User: How does a helical binder cover a site where tyrosine rings lie among lysines, next to a glycine-rich loop that offers mostly backbone? The target is an Impact N-terminal domain-containing protein from Bacteroidota, and the design is an 82-residue minibinder.

Target: MDDSYKTVSGPSEGYINEKKSKFLSFLFPVKSADEAMGILEEYRKKYYNARHVCWAYMLGWERKEFRYNDDGEPSGTAGKPILGQINSFELTDVLILVVRYFGGTLLGTGGLIKAYREAAADAIANAEIITRTVDDIIVIDFEYIHLNDVMRVLKQFEEVEWTQDFKESCRMKLRVRKSLSTQLFEMLSSIYGVVLNENK

Starting design: MSEIEKMQEIVQKMIKFAMEELEFLAYKIEELKKSPNANSPEVKEMIKILEGMDEVLDEMMKILLKLLRKLLKLQEKEEKKQ

Predicted structure:
């Protein structure tokens, strides 16, 4: 199981001039469709007199949630090429939007596809691509007498992070990358007196 | 609003303005090229001047985008310190 995915560390921009038509692209890290649509609304207001504001986003480590939009360009000429570049660089948790101003010369369908692809690619080329891990959360509850055994298991994992709530008994919330979570769960479950839940 | 945020806002307004002016120039150039007197020396000289202005604005766009990128990086650093 691959428990990593690629995204960007911050926003970036691109610019393509194709037969005097101007394509200004923006790439943003986003974590939800609501966040992506909020940014789009902001940029539509900012560029209210632009001929088109076309866009695509991809969300989630499995890269299964995506949408795109041609914003009045011929079907398939803008949003799909933009999404194609997101896919080509295997990015997720990103929104790319492209603002187009008409330049007096028609580009035709092939020209539009090329221009939107290149505008998206230019924004990506100016971005800092980073890799992140997919983490699982495991919540455990146990009595203080078992703390040493729990800590002995946790020390065997290099990248486990936790928070703790120690009162009459112990509760720990463990963060571990998904590729290791089954092993960690099994080792903790072997400790007498430890109650486990995977956070869904 | 921080000074970095103020500069970002100014730069984004300049980018929008430059995009609008580039579109205006593109329309005017095409309009002149299609006019009945497009072949007159006066109209040809006007087209040449407008095409020069288009090139200058296009280079200004590239500079503004470089500046915006640097301002965004500086803001990222400031937010990490806070």
């Amino acid at each position: 199981m691959d428990d990593s995915y690629k995204t960007v560390s911050g926003p970036s921009e691109g610019y393509i001039n194709e037969k005097k038509s101007k394509f200004l692209s923006f790439l943003f890290p986003v974590k939800s469709a609501d966040e992506a649509m909020g940014i789009l609304e902001e940029y539509r207001k900012k560029y209210y007199n632009a001929r088109h504001v076309c866009w695509a986003y991809m969300l989630g480590w499995e890269r299964k949630e995506f949408r795109y939009n041609d914003d009045g360009e011929p079907s398939g000429t803008a949003g799909k090429p933009i999404l194609g570049q997101i896919n080509s660089f295997e990015l997720t948790d990103v929104l790319i939007l492209v603002v187009r101003y008409f330049g007096g010369t028609l580009l035709g369908t092939g020209g539009l596809i090329k221009a939107y692809r290149e505008a998206a690619a230019d924004a990506i080329a100016n971005a800092e691509i980073i890799t992140r891990t997919v983490d699982d959360i495991i919540v455990i509850d146990f009595e203080y007498i078992h703390l040493n055994d729990v800590m002995r298991v946790l020390k065997q994992f290099e990248e486990v992070e936790w928070t703790q709530d120690f009162k009459e008994s112990c509760r720990m919330k463990l963060r571990v990358r998904k590729s290791l979570s089954t092993q960690l769960f099994e080792m903790l479950s072997s400790i007498y007196g430890v109650v486990l839940n995977e956070n869904k | 609003m921080s000074e970095i945020e103020k500069m970002q806002e100014i730069v984004q307004k300049m980018i929008k303005f430059a995009m609008e002016e580039l579109e205006f120039l593109a329309y005017k150039i095409e309009e002149l090229k299609k006019s009945p007197n497009a072949n007159s020396p006066e109209v040809k000289e006007m087209i040449k001047i407008l095409e020069g202005m288009d090139e200058v604005l296009d280079e200004m766009m590239k500079i503004l985008l470089k500046l915006l990128r640097k301002l965004l990086k500086l803001q990222e650093k400031e937010e990490k310190k806070q």

Model: It has to bury nonpolar surface while leaving charged and polar groups with partners or water. The structures and binding effects here are a model's predictions, presumably reasonable but never measured. Each step is compared with the parent, the best design so far.

User: What comes of phenylalanine in place of Leu65 and isoleucine in place of Leu72?

Model: The predicted effect is strongly negative. In the parent, both sit on helix 2, Leu65 against the target's Glu13, Tyr15 and Leu24, and Leu72 against its Pro11. The variant cannot be placed reliably, and neither mutation can be blamed alone.

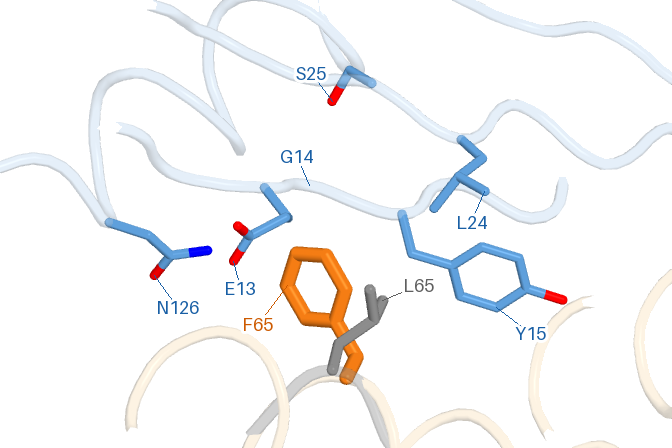
Phenylalanine (orange) in place of Leu65 (gray), overlaid on the parent's pose near target Glu13, Tyr15 and Leu24 (blue). Here and below, any dashes link polar atoms that lie close in one sampled model; some don't hold up in repeat predictions, and the text doesn't count them.

User: And serine in place of Glu30?

Model: This has a negative predicted effect. Glu30, on helix 1, rests against target Gly104. Serine may be too short to reach that loop, though the variant's position is too uncertain to tell.

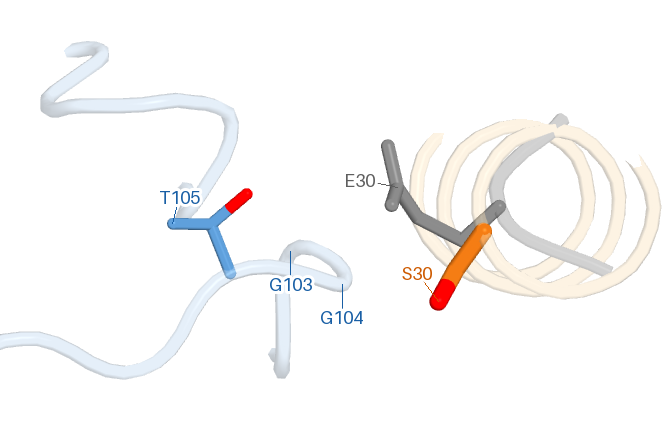
Serine in place of Glu30, with target Gly103, Gly104 and Thr105.

User: What about leucine in place of Glu23 and glutamine in place of Asp54?

Model: The prediction is strongly negative. Glu23 hydrogen-bonds to the backbone of target Phe102, and Asp54 forms salt bridges with target Lys20 and Lys22. Leucine cannot make that hydrogen bond and glutamine is uncharged, which may be why no dependable pose emerges.

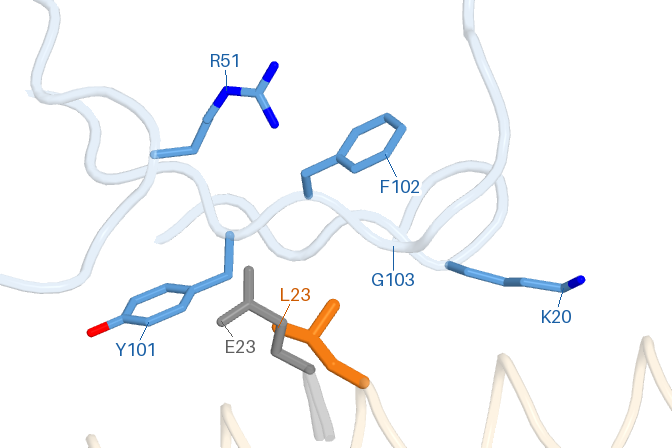
Leucine in place of Glu23, with target Arg51, Tyr101 and Phe102.

User: Suppose we put lysine in place of both Gln12 and Glu30, phenylalanine in place of Ala26 and tryptophan in place of Arg69?

Model: A large negative effect is predicted. The parent's Gln12 hydrogen-bonds to target Lys46, while its Ala26, Glu30 and Arg69 touch target Gly103, Gly104 and Asn126 respectively. Without a trustworthy structure of the new complex, the cause stays open.

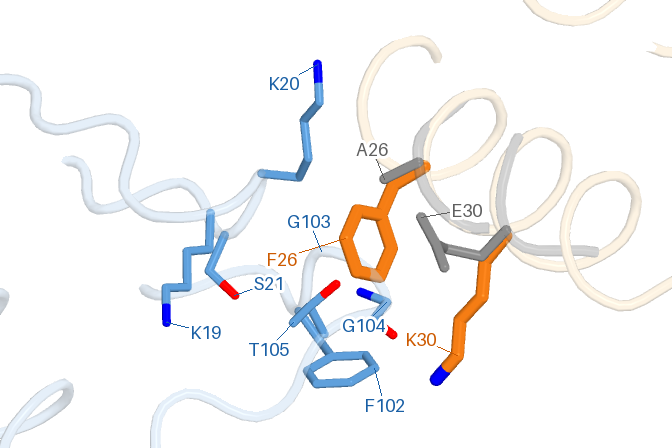
Phenylalanine in place of Ala26 and lysine in place of Glu30, overlaid on the parent's pose near target Lys20, Gly103 and Gly104.

User: Valine in place of Ala26, with aspartate in place of Tyr27?

Model: Again the predicted effect is strongly negative. Tyr27 hydrogen-bonds to target Arg51 and lies against target Phe102. Losing the ring, or crowding the loop with valine, might explain why this variant has no clear placement.

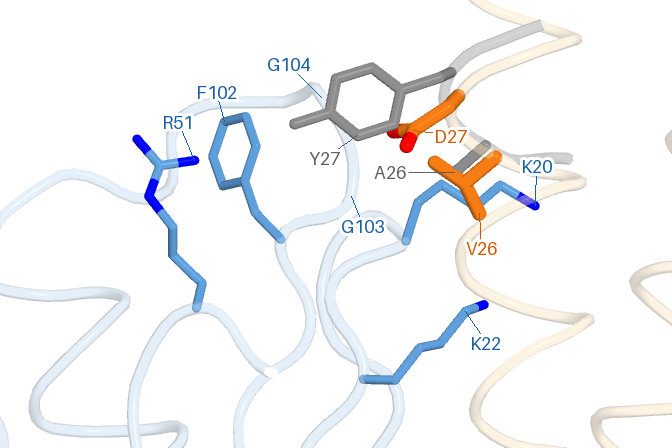
Valine in place of Ala26 and aspartate in place of Tyr27, with target Arg51, Phe102 and Gly103.

User: How about aspartate in place of Glu20 and arginine in place of Glu30?

Model: That step is predicted to be strongly negative. The shorter acid could lose Glu20's hydrogen bond to target Asn49, and arginine reverses the charge beside target Gly104. The pose is too doubtful to confirm either explanation.

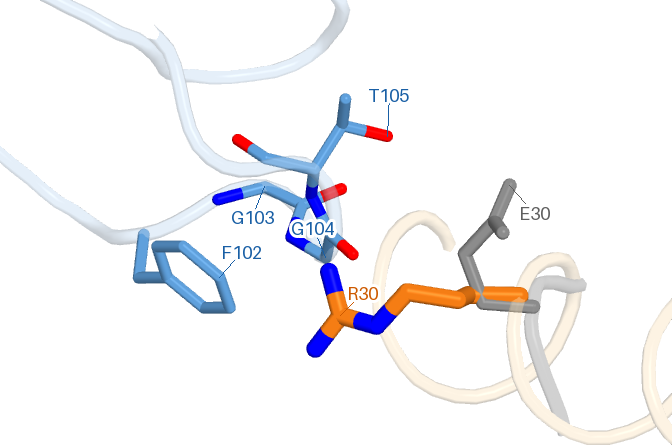
Arginine in place of Glu30, overlaid on the parent's pose near target Gly104 and Thr105.

User: What does phenylalanine in place of Glu23 do?

Model: Its predicted effect is negative. The hydrogen bond to the target's Phe102 backbone disappears, and the binder sits differently, with the ring against target Tyr47, Asn49, Ala50 and Tyr101. Glutamate probably helps set the orientation.

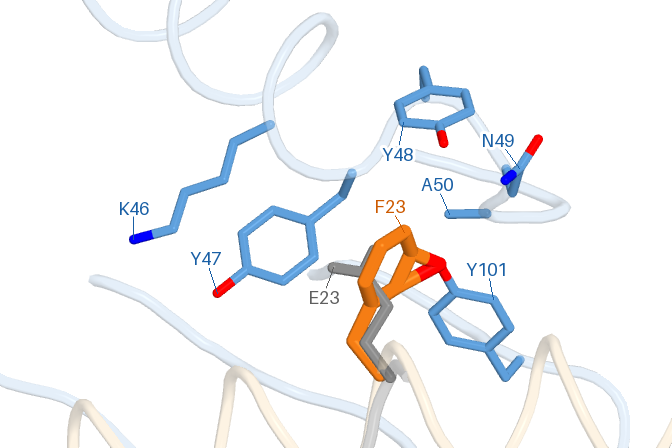
Phenylalanine in place of Glu23, with the parent overlaid on the new pose near target Tyr47, Asn49 and Tyr101.

User: And arginine in place of Lys16, with valine in place of Glu76?

Model: The predicted effect is positive, and both mutations enter the parent. Like lysine, arginine lies along target Tyr47 and Tyr48, but it adds hydrogen bonds to the target's Tyr48 and Lys46 backbone. Binder Gln12 gains hydrogen bonds to target Tyr43 and Tyr47, as does Glu30 to target Thr105. Position 76 only grazes the target either way, so arginine is the likelier contributor, though it is not tested alone.

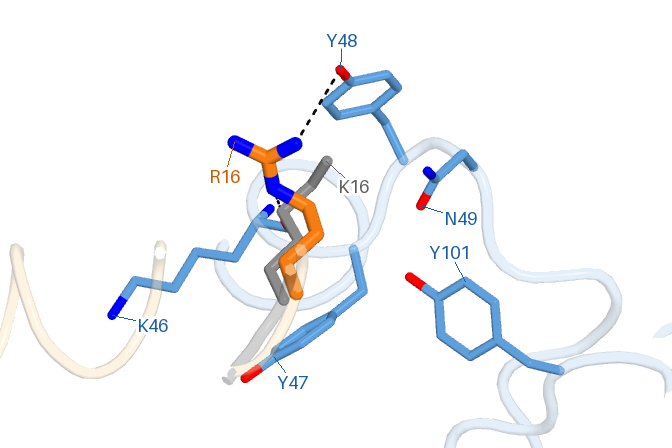
Arginine in place of Lys16, with target Lys46, Tyr47 and Tyr48.

User: Glycine in place of Ala26?

Model: The prediction is about neutral, so alanine stays. Without the methyl group, contact with target Gly103 fades, but binder Tyr27 now meets target Gly104, perhaps compensating.

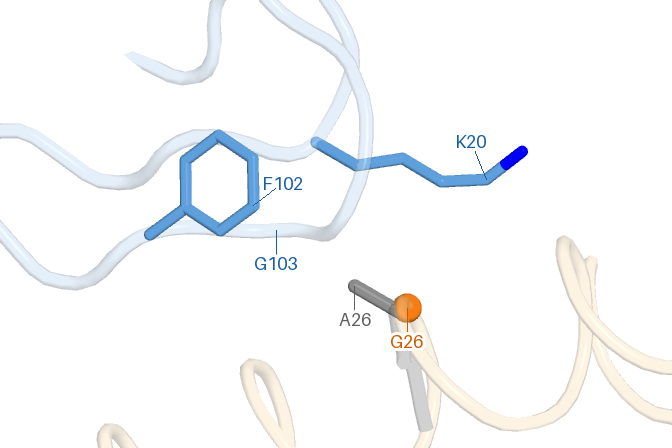
Glycine in place of Ala26, with target Lys20, Phe102 and Gly103.

User: What about phenylalanine in place of Leu72?

Model: A positive effect is predicted, making this the new parent. Leucine lies against target Pro11, while the ring also reaches the target's Ser12 and Phe26. Binder Leu68 settles against Phe26 too. The broader packing seems to outweigh the loss of Glu30's hydrogen bond to target Thr105.

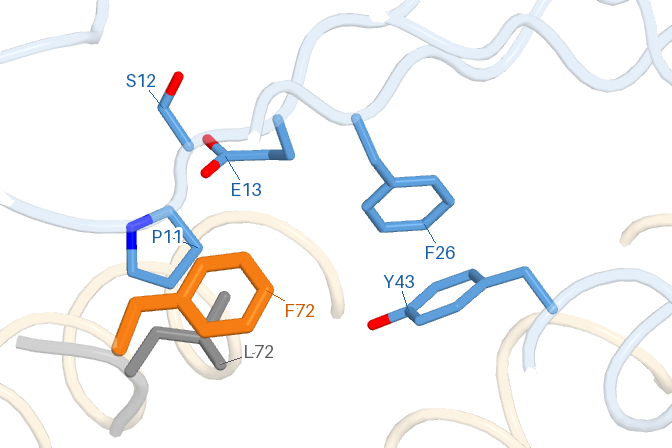
Phenylalanine in place of Leu72, with target Pro11, Ser12 and Phe26.

User: How do aspartate in place of Glu9 and leucine in place of Met19 fare?

Model: Their predicted effect is roughly neutral, and neither is kept. Asp9 gains a salt bridge with target Lys46, while Leu19 keeps the target's Lys22 and Tyr101 and trades its Tyr15 for Tyr47. Binder Arg69 loses a hydrogen bond to target Asn126, so the changes may cancel.

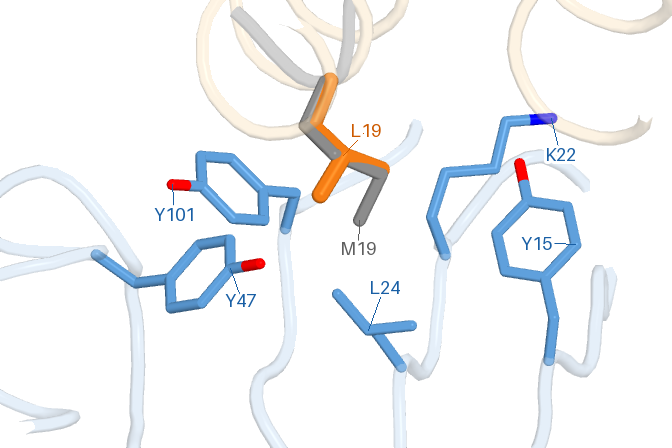
Leucine in place of Met19, with target Tyr15, Lys22, Tyr47 and Tyr101.

User: Tryptophan in place of Met19, with leucine in place of Gln75?

Model: The predicted effect is strongly negative. Tryptophan spreads onto more of the target, including Phe23, Val99 and Arg100, but binder Gln12 loses its hold on target Tyr43, and Arg16 comes near the like charge of target Lys46. Position 75 gives up only a faint contact with target Pro11, so the bulky ring displacing helix 1 is a plausible cause.

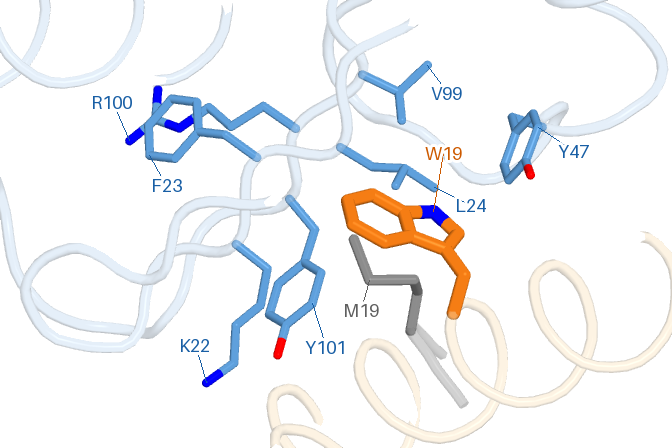
Tryptophan in place of Met19, with target Lys22, Phe23, Val99 and Tyr101.

User: What of isoleucine in place of Arg16, lysine in place of Glu23, arginine in place of Glu30 and glycine in place of Arg69?

Model: Together they have a large negative predicted effect. The parent's hydrogen bonds to target Lys46, Tyr48 and Phe102 go, as does its salt bridge with target Glu13. The binder moves to another surface, around target Trp162 and Phe166, presumably because several anchors vanish together.

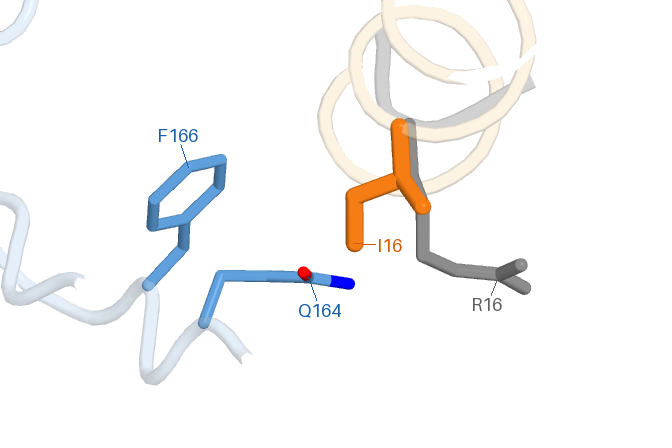
Isoleucine in place of Arg16, with the parent overlaid on the new pose near target Gln164 and Phe166.

User: And glutamine in place of Arg16, leucine in place of Glu23, isoleucine in place of Ala26 and tyrosine in place of Asp54?

Model: Here the prediction is negative. Gln16 still lies against target Tyr47 and Tyr48 but lacks arginine's hydrogen bonds, Leu23 hardly reaches the loop, and binder Tyr27 loses its bond to target Arg51. Ile26 meets target Lys20 and Tyr54 hydrogen-bonds to target Lys22, apparently too little compensation.

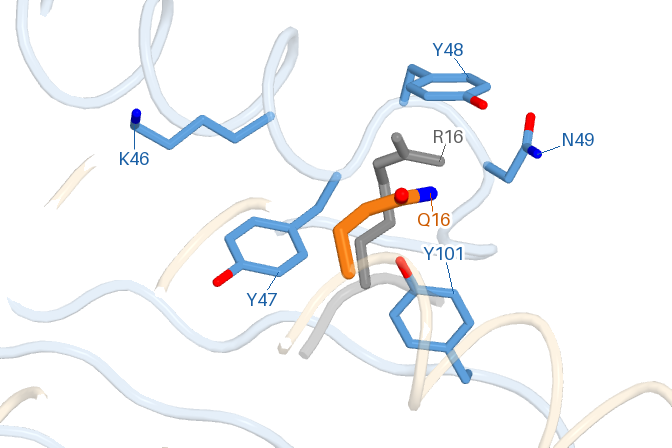
Glutamine in place of Arg16, with target Lys46, Tyr47 and Tyr48.

User: What about leucine in place of Met19, phenylalanine in place of both Glu20 and Asp54, and valine in place of Met61?

Model: The predicted effect is positive, and all four are kept. Leu19 adds target Leu24 to methionine's contacts, and Val61 stays against target Tyr15. Phe20 rests on target Asn49 without the former hydrogen bond, while Phe54 replaces salt bridges with packing against target Lys20 and Lys22. Lysine's hydrocarbon stem can suit a ring, but no single mutation can be credited.

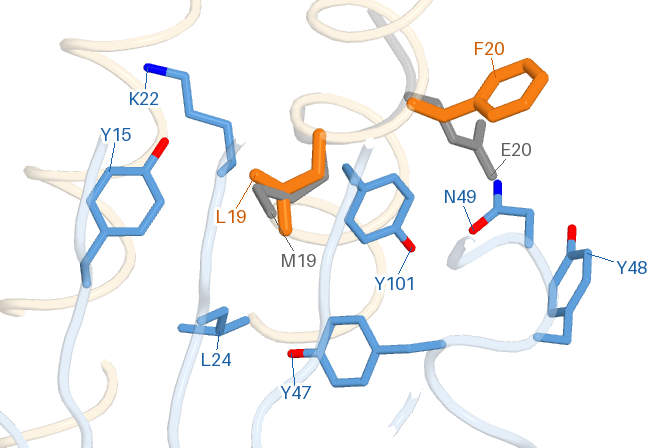
Leucine in place of Met19 and phenylalanine in place of Glu20, with target Leu24, Asn49 and Tyr101.

User: Which design comes out best overall?

Model: That last variant, whose seven mutations have a strongly positive predicted effect relative to the start.

Final design: MSEIEKMQEIVQKMIRFALFELEFLAYKIEELKKSPNANSPEVKEMIKILEGMFEVLDEMVKILLKLLRKLFKLQVKEEKKQ

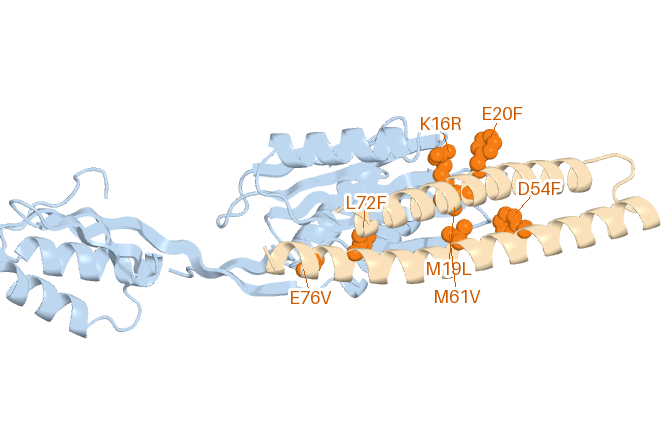
The final complex, with the target pale blue, the binder pale orange and the changed side chains as orange spheres.

User: So what does this target want from a binder?

Model: On helix 1, the predictions favor polar anchors: glutamine at 12 and arginine at 16 for the target's Tyr43, Tyr47 and Tyr48, and glutamate at 23 for its Arg51 and Phe102 backbone. Between them, position 19 suits a medium-sized nonpolar side chain. Beside the glycine loop, they favor a small residue at 26 and glutamate at 30.

On helix 2, they favor phenylalanine at 72, the only gain isolated by a single mutation, and aliphatic side chains at 61 and 65 over target Tyr15. Phenylalanines at binder positions 20 and 54 are supported only as part of a combination.

The predictions argue against phenylalanine at 23 and serine at 30. With less certainty, since these mutations come in groups, they also disfavor tryptophan at 19, aspartate at 27, positive charge at 30, and stripping the hydrogen bonds from 16 and 23.